Interviewer: What surface does this nanobody cover on its target, a DUF2283 domain-containing protein from the Terrabacteria group?

The target sequence is: MTEIAVSCTESDSGWTCVVAVTDPDGSATRHRVTVSAVDLARLDPGAADPVELVRRSFEFLLAREPKTSILATFDLPLIGHYFPEFEPFIRTRRGPDAAHR

The starting nanobody is: EVQLVESGGGVVQPGGSLRLSCAASGFSLSNAVGYWYRQAAGIERELIASIAIPDVTFYVDSVKGRFTISRDNSENTMYLQMNSLRAEDTGLYYCATLLGEDGPYFRVWGQGTLVTVSS

Predicted structure:
């Protein structure tokens, strides 16, 4: 099973998150994702940090493209420019994604 | 070269069913996210469903439980099964996909198939 590890560091205007995606074959990619305070409040109301939001966003991306196609550095809302279902999909999810149901 | 062709639209009574098909050529649907949009008269196209890889689906609330998106990779064709159709479902239905695995993504559209729900 692909592992998604997220670590976020707060800044004045939001967070910078480092994401490591590791497949069962041992291959891995790393990504730097920015999340503004405004975007966190819009996409995951009530969350204190974007760790779960970013993790769920990478689950969303990995269902749609291989890890090597995910940009190395991007601002989180950019996903919605490519995948128009992103923001409505991510806002309706509160628990862990059940990949096999 | 790259092409999507919808078929299966028609006239149906309220409560009826239709299955739309979207045949792809010039690329493989098995590696692409598929979309269905619809456009009612005087309204912008709206996303109604998507299917990701391998088969993660999304539906907008207005069609959830009534419509099912699916794909048959052996026929390189995507489907939309529409059940319990309502007058509000009348419109032009488009399939779409997003391509561009190594660079900027671009969207490919079909020409649309008309669905009319009337008594």
């Amino acid at each position: 099973m692909t592992e998604i590890a997220v670590s976020c560091t707060e800044s004045d205007s939001g967070w910078t998150c480092v994401v490591a995606v590791t497949d069962p074959d041992g291959s891995a990619t790393r990504h730097r994702v920015t999340v503004s305070a405004v975007d966190l409040a819009r996409l995951d109301p009530g969350a204190a940090d974007p760790v779960e939001l970013v993790r769920r966003s990478f689950e969303f991306l990995l269902a749609r493209e291989p890890k090597t196609s995910i940009l190395a550095t991007f601002d989180l809302p950019l996903i919605g420019h490519y995948f128009p279902e992103f923001e409505p999909f991510i806002r309706t999810r509160r628990g862990p994604d059940a990949a096999h149901r | 070269e790259v092409q999507l062709v919808e078929s299966g639209g028609g006239v149906v009574q309220p409560g009826g069913s239709l299955r739309l098909s979207c045949a792809a050529s010039g690329f493989s649907l098995s590696n692409a996210v598929g979309y269905w949009y619809r456009q009612a008269a005087g309204i912008e196209r709206e996303l109604i469903a998507s299917i990701a890889i391998p088969d993660v689906t999304f539906y907008v609330d207005s069609v959830k439980g009534r419509f099912t998106i699916s794909r048959d990779n052996s026929e390189n064709t995507m489907y939309l099964q529409m059940n319990s159709l309502r007058a509000e479902d009348t419109g032009l239905y488009y399939c779409a996909t997003l391509l561009g695995e190594d660079g900027p993504y671009f969207r490919v559209w079909g020409q649309g198939t008309l669905v009319t729900v009337s008594s």

Designer: The site spans short helical stretches and neighbouring loops, mixing aromatic and charged side chains. All structures and binding changes here are computed predictions, not observations. Numbering runs sequentially along each chain, without an antibody scheme. Each variant is compared with the template, the best design so far. Initially that is the starting nanobody, which has no reliable placement on the target.

Interviewer: What does V33E do in CDR1?

Designer: It is predicted to be damaging. A small hydrophobic side chain becomes an acid, but neither version docks convincingly, so contacts cannot explain the result.

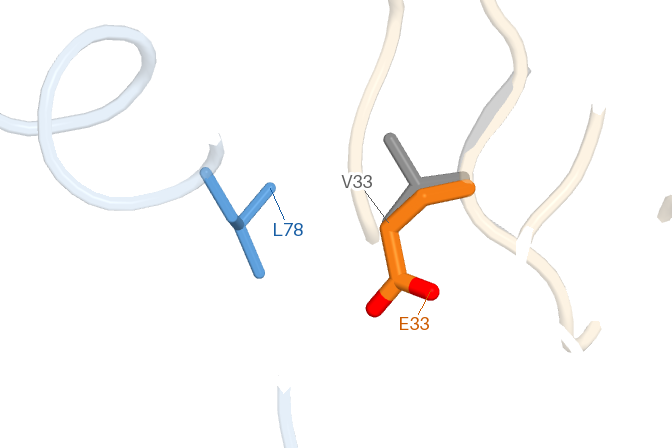
V33E near target L78, with the old binder laid onto the new pose, the old side chain gray, the new one orange and target residues blue. These views use one predicted model apiece and draw its polar contacts as dashes; some don't hold up in repeat predictions, and the text doesn't count them.

Interviewer: And S50E+V56I in CDR2?

Designer: This pair is predicted to destabilize the complex. It adds charge and bulk, but the placement stays uncertain and neither swap can be singled out. The start remains the template.

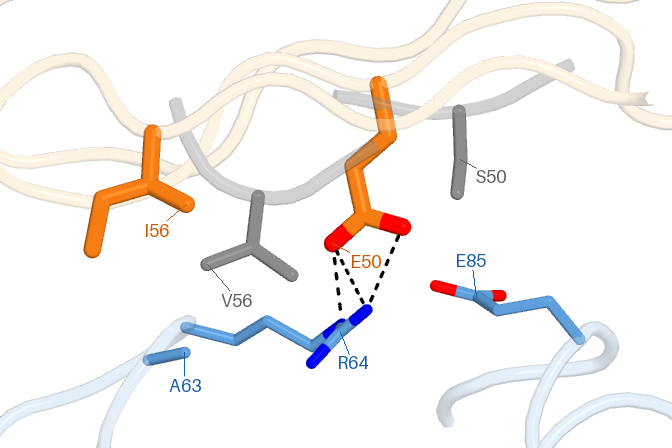
S50E+V56I with target A63, R64 and E85.

Interviewer: How about D55G+G100R, in CDR2 and CDR3?

Designer: That variant is predicted to stabilize the complex and becomes the template. A defined pose emerges, with binder R100 resting against target S69 and hydrogen bonding to it, while binder G55 makes no lasting contact. Arginine offers reach that glycine lacks, though removing the acid at 55 may also matter.

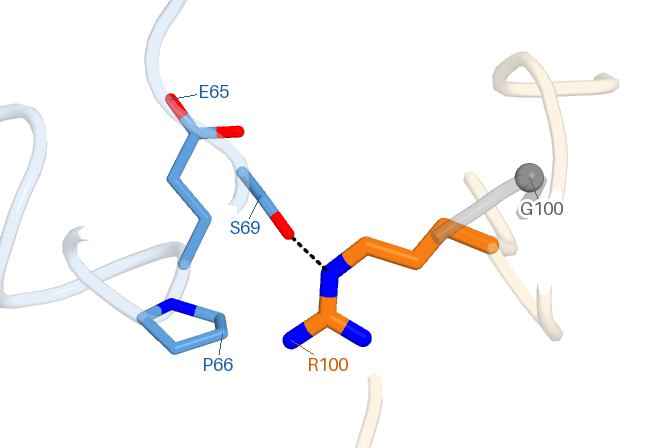
G100R with target E65, P66 and S69.

Interviewer: What follows from L29F+P54D, in CDR1 and CDR2?

Designer: These swaps are predicted to be advantageous, and both carry forward. The contacts don't show why. Binder position 29 has no consistent partner before or after, and D54 only grazes target A63, which the proline sits against.

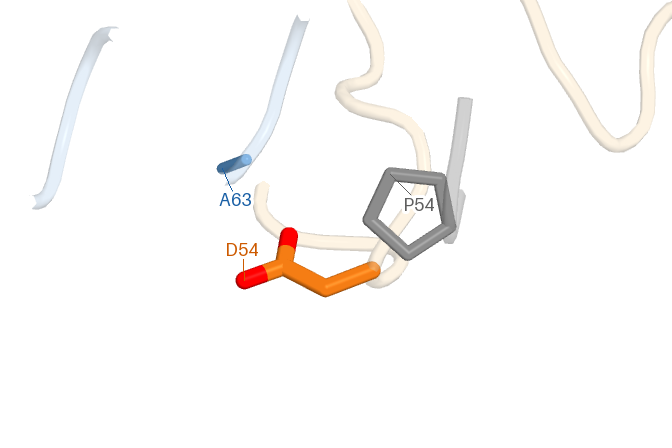
P54D beside target A63.

Interviewer: What about reversing a CDR3 charge with R107D?

Designer: The reversal is predicted to be damaging. Binder R107 hydrogen bonds to the backbone of target Y82, whereas aspartate holds no contact. It is shorter and cannot donate that bond, which probably explains the loss. The template keeps arginine.

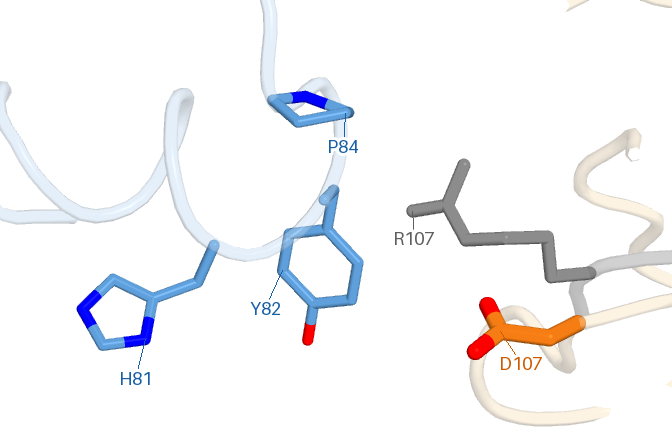
R107D with target H81, Y82 and P84.

Interviewer: How does A52G+V56W fare in CDR2?

Designer: It is predicted to destabilize the complex severely. In the template, binder A52 nestles against target A63 and R64, and binder V56 meets target F89. The variant has no dependable pose. Glycine may leave a gap, or tryptophan may crowd the surface.

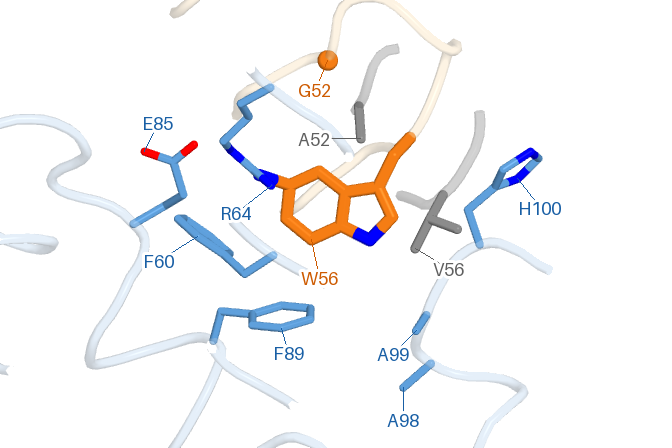
A52G+V56W amid target residues including F60, R64, E85 and F89.

Interviewer: And P104R+R107V in CDR3?

Designer: Together they are predicted to be damaging. Binder position 104 engages nothing steadily in either form, and valine gives up the bond to the backbone of target Y82. As with R107D, losing that bond is a plausible cause, and a new arginine nearby does not replace it.

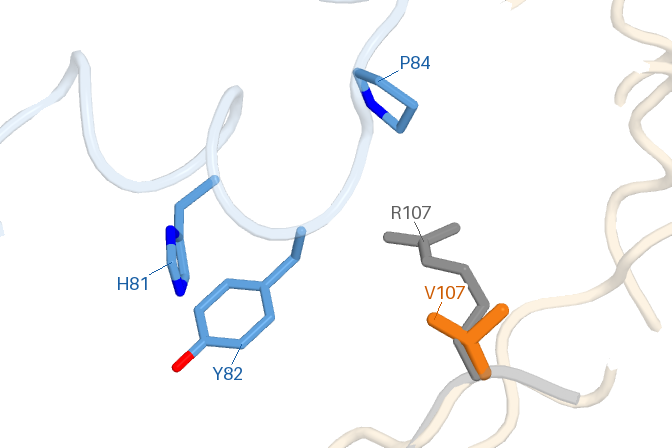
R107V with target H81, Y82 and P84.

Interviewer: What happens with A52T+G55H in CDR2?

Designer: The combination is predicted to be highly damaging. The binder no longer settles clearly on the target. Branched threonine may fit poorly where alanine meets target A63 and R64. Alternatively, binder G55, despite lacking a regular partner, may allow a loop shape that histidine resists.

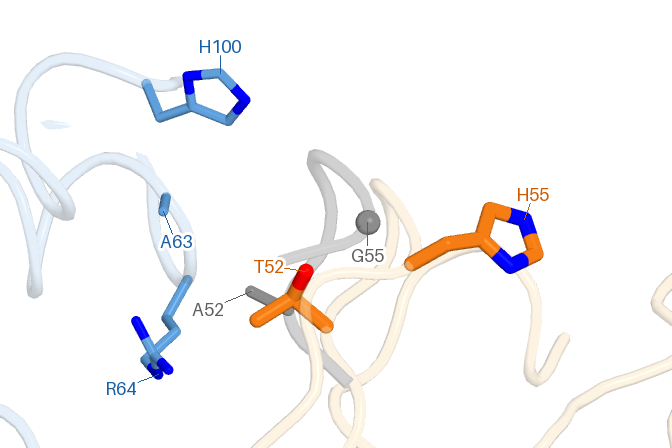
A52T+G55H with target A63, R64 and H100.

Interviewer: In the same loop, what of D54I+T57N?

Designer: It is predicted to be tolerated, with essentially no change, so the template stays. Binder I54 lies more fully against target A63 than aspartate does, and their backbones hydrogen bond. However, N57 loses threonine's faint touch on target F89, and binder V56 loses that ring too. The gains and losses may cancel.

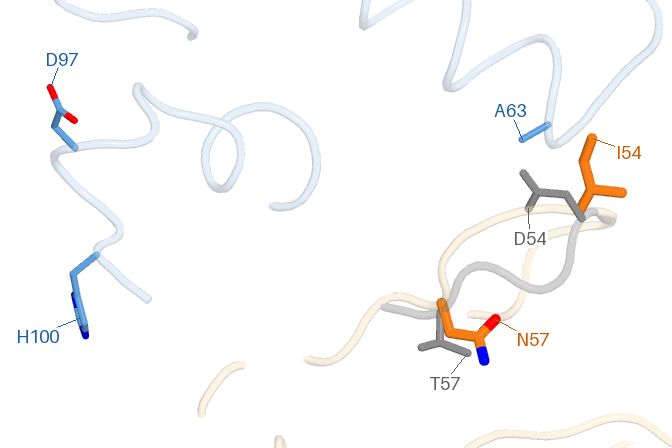
D54I+T57N with target A63, D97 and H100.

Interviewer: Y35F+Y105F removes a hydroxyl each from CDR1 and CDR3. What is the effect?

Designer: That is predicted to destabilize the complex greatly. Binder Y35 lies against target P84 and E85, hydrogen bonding to E85. Binder Y105 lies against target E65 and Y82, hydrogen bonding to E65. With phenylalanines the pose becomes uncertain, suggesting that rings alone are insufficient and at least one hydroxyl matters.

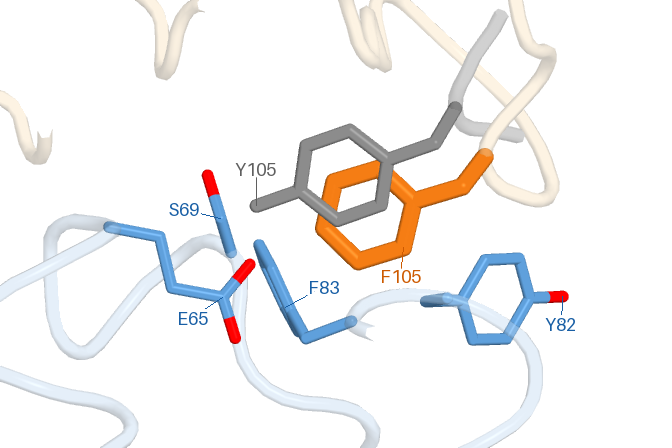
Y105F with target E65, S69, Y82 and F83.

Interviewer: What does A52I do by itself?

Designer: This single swap is predicted to be very damaging, and it leaves no trustworthy pose. The space beside target A63 and R64 seems suited to alanine's methyl group. That fits the glycine and threonine variants too, although each carries another swap.

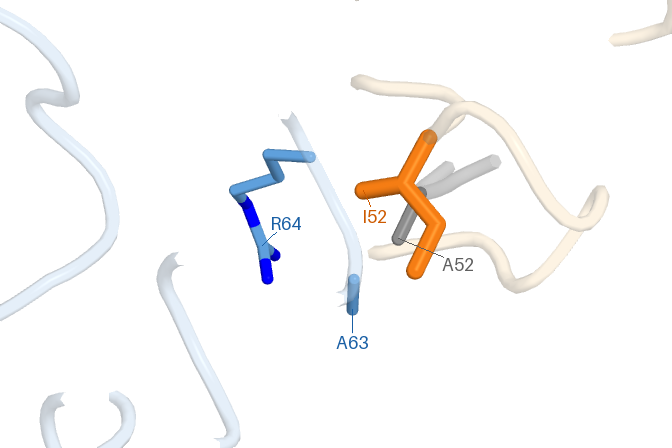
A52I beside target A63 and R64.

Interviewer: And G34S in CDR1?

Designer: Serine there is predicted to destabilize the complex sharply. Neither residue holds a target contact, but binder L98 loses its contact with target Y82, while binder D54 settles against target A63. The effect looks indirect, perhaps because a side chain at 34 disturbs how the loops sit together.

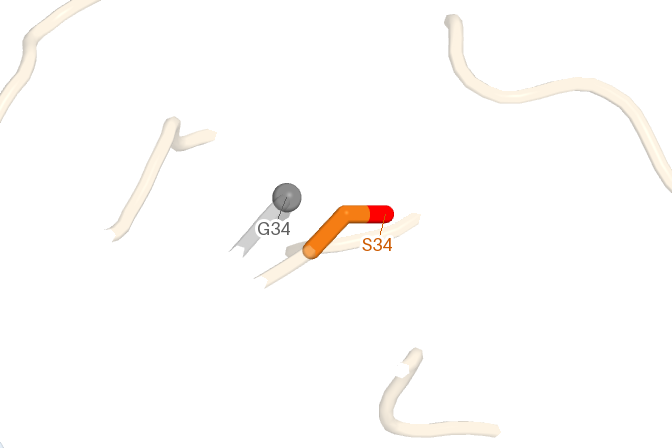
G34S, with no target residue close enough to draw.

Interviewer: How does L98M+R107F do in CDR3?

Designer: It is predicted to be severely damaging. In the template, binder L98 tucks against target Y82 and F83, a natural hydrophobic match. The variant cannot be placed reliably. Flexible methionine may fit those rings less well, and phenylalanine cannot supply arginine's hydrogen bond, but their effects are not separable.

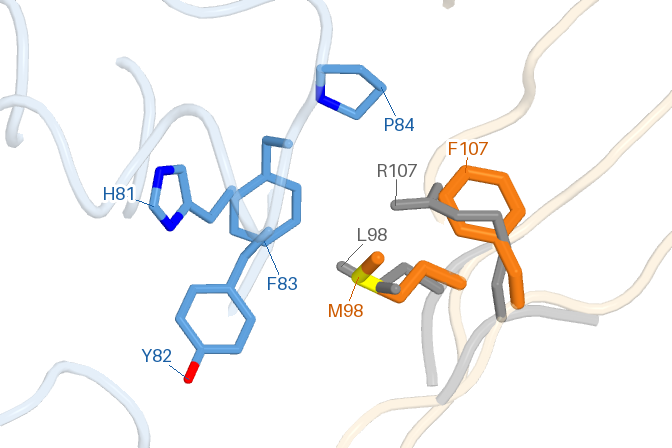
L98M+R107F with target H81, Y82, F83 and P84.

Interviewer: What about F58W+P104R, in CDR2 and CDR3?

Designer: This pair is predicted to stabilize the complex, and both swaps enter the template. Binder W58 covers target E85, P88 and F89, as phenylalanine does, while position 104 still has no steady partner. Binder S50 gains close contact with target E85, and binder Y105 stops leaning on target E65. The larger ring may cover its patch better, though no variant isolates it.

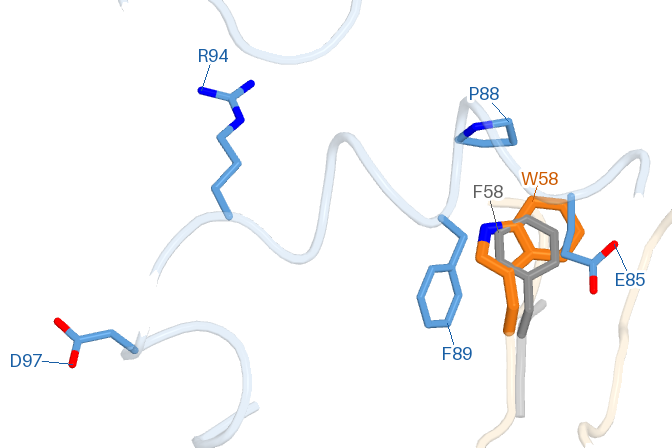
F58W with target residues including E85, P88 and F89.

Interviewer: And Y35M+D54W, in CDR1 and CDR2?

Designer: Those swaps are predicted to be strongly damaging. Binder D54 by now rests on target A63. Tryptophan instead spreads over target L62, R64, E65 and P66, with a backbone hydrogen bond to R64. But the pose shifts, M35 loses tyrosine's hold on target P84 and E85, and binder L47 and S50 lose their respective contact and hydrogen bond with E85. The new contacts apparently cannot compensate.

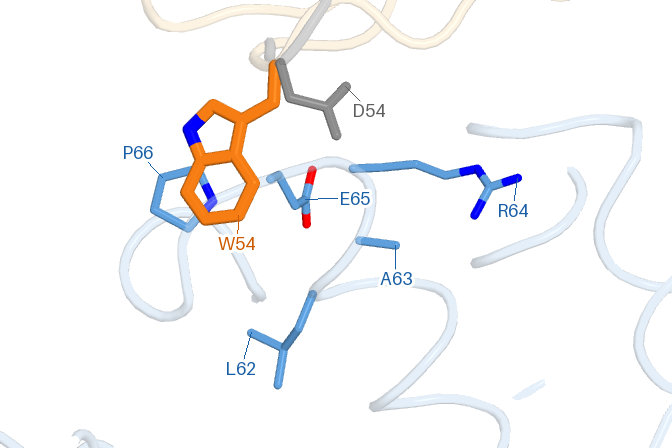
D54W with target L62 through P66, the old binder laid onto the new pose.

Interviewer: What does A32Y do in CDR1?

Designer: It is predicted to be advantageous and joins the template. Neither alanine nor tyrosine consistently touches the target, but binder V33 now meets target F83, and binder I53 rests against target A63. Tyrosine may help indirectly by adjusting the loops.

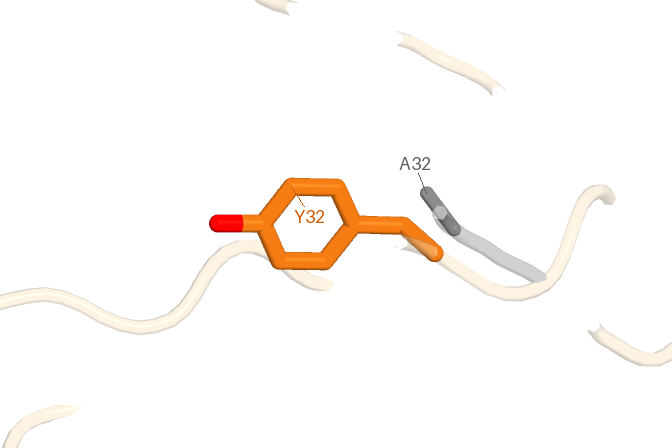
A32Y, with no target residue near enough to show.

Interviewer: How about A52E+R100S, in CDR2 and CDR3?

Designer: The pair is predicted to destabilize the complex. Binder E52 keeps contact with target A63 and forms a salt bridge with target R64. Binder R100, now against target E65, gives way to a serine that touches target S69 and bonds to its backbone. The pose shifts, bringing binder N31 and Y32 onto target P66, while binder V33 loses target F83 and binder Y35 and L47 lose target P84. Accommodating the new polar contacts may cost more than they return.

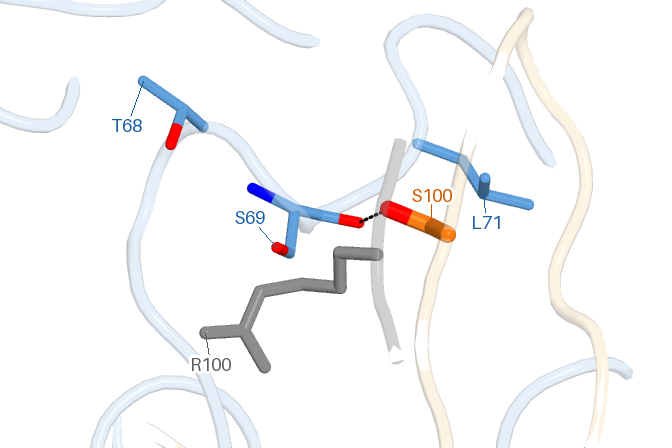
R100S with target T68, S69 and L71, the old binder laid onto the new pose.

Interviewer: Which design comes out best overall?

Designer: The one carrying L29F+A32Y+P54D+D55G+F58W+G100R+P104R. It is predicted to form a far more stable complex than the start, with a confidently modelled interface.

Its sequence is: EVQLVESGGGVVQPGGSLRLSCAASGFSFSNYVGYWYRQAAGIERELIASIAIDGVTWYVDSVKGRFTISRDNSENTMYLQMNSLRAEDTGLYYCATLLREDGRYFRVWGQGTLVTVSS

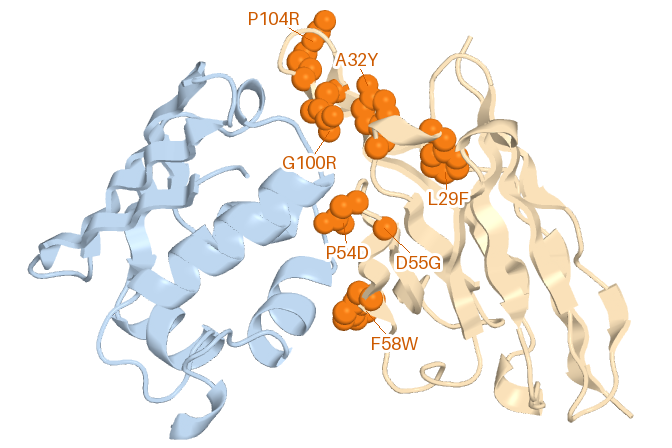
The whole final complex, with the target pale blue, the binder pale orange and side chains that differ from the start as orange spheres.

Interviewer: So what does this target want from a binder?

Designer: The predictions favor hydrophobic cover for its rings and hydrogen bond donors for its glutamates. Binder V33 and L98 cover target F83, with L98 also on Y82, while binder V56 and a large aromatic at 58 cover target F89. Binder Y35 and S50 offer hydroxyls to target E85, with binder L47 alongside, and binder Y105 does likewise for target E65.

They also favor alanine at binder 52, next to the backbone bond between binder I53 and target A63, and glycine at binder 34. Arginine suits binder 107, reaching the backbone of target Y82, and possibly 100, where the evidence comes only from paired swaps. They argue against an acid at binder 33 or 107, branched bulk at 52, stripping both interface tyrosines of their hydroxyls, and gaining contacts around target P66 at the expense of the patch from F83 to E85.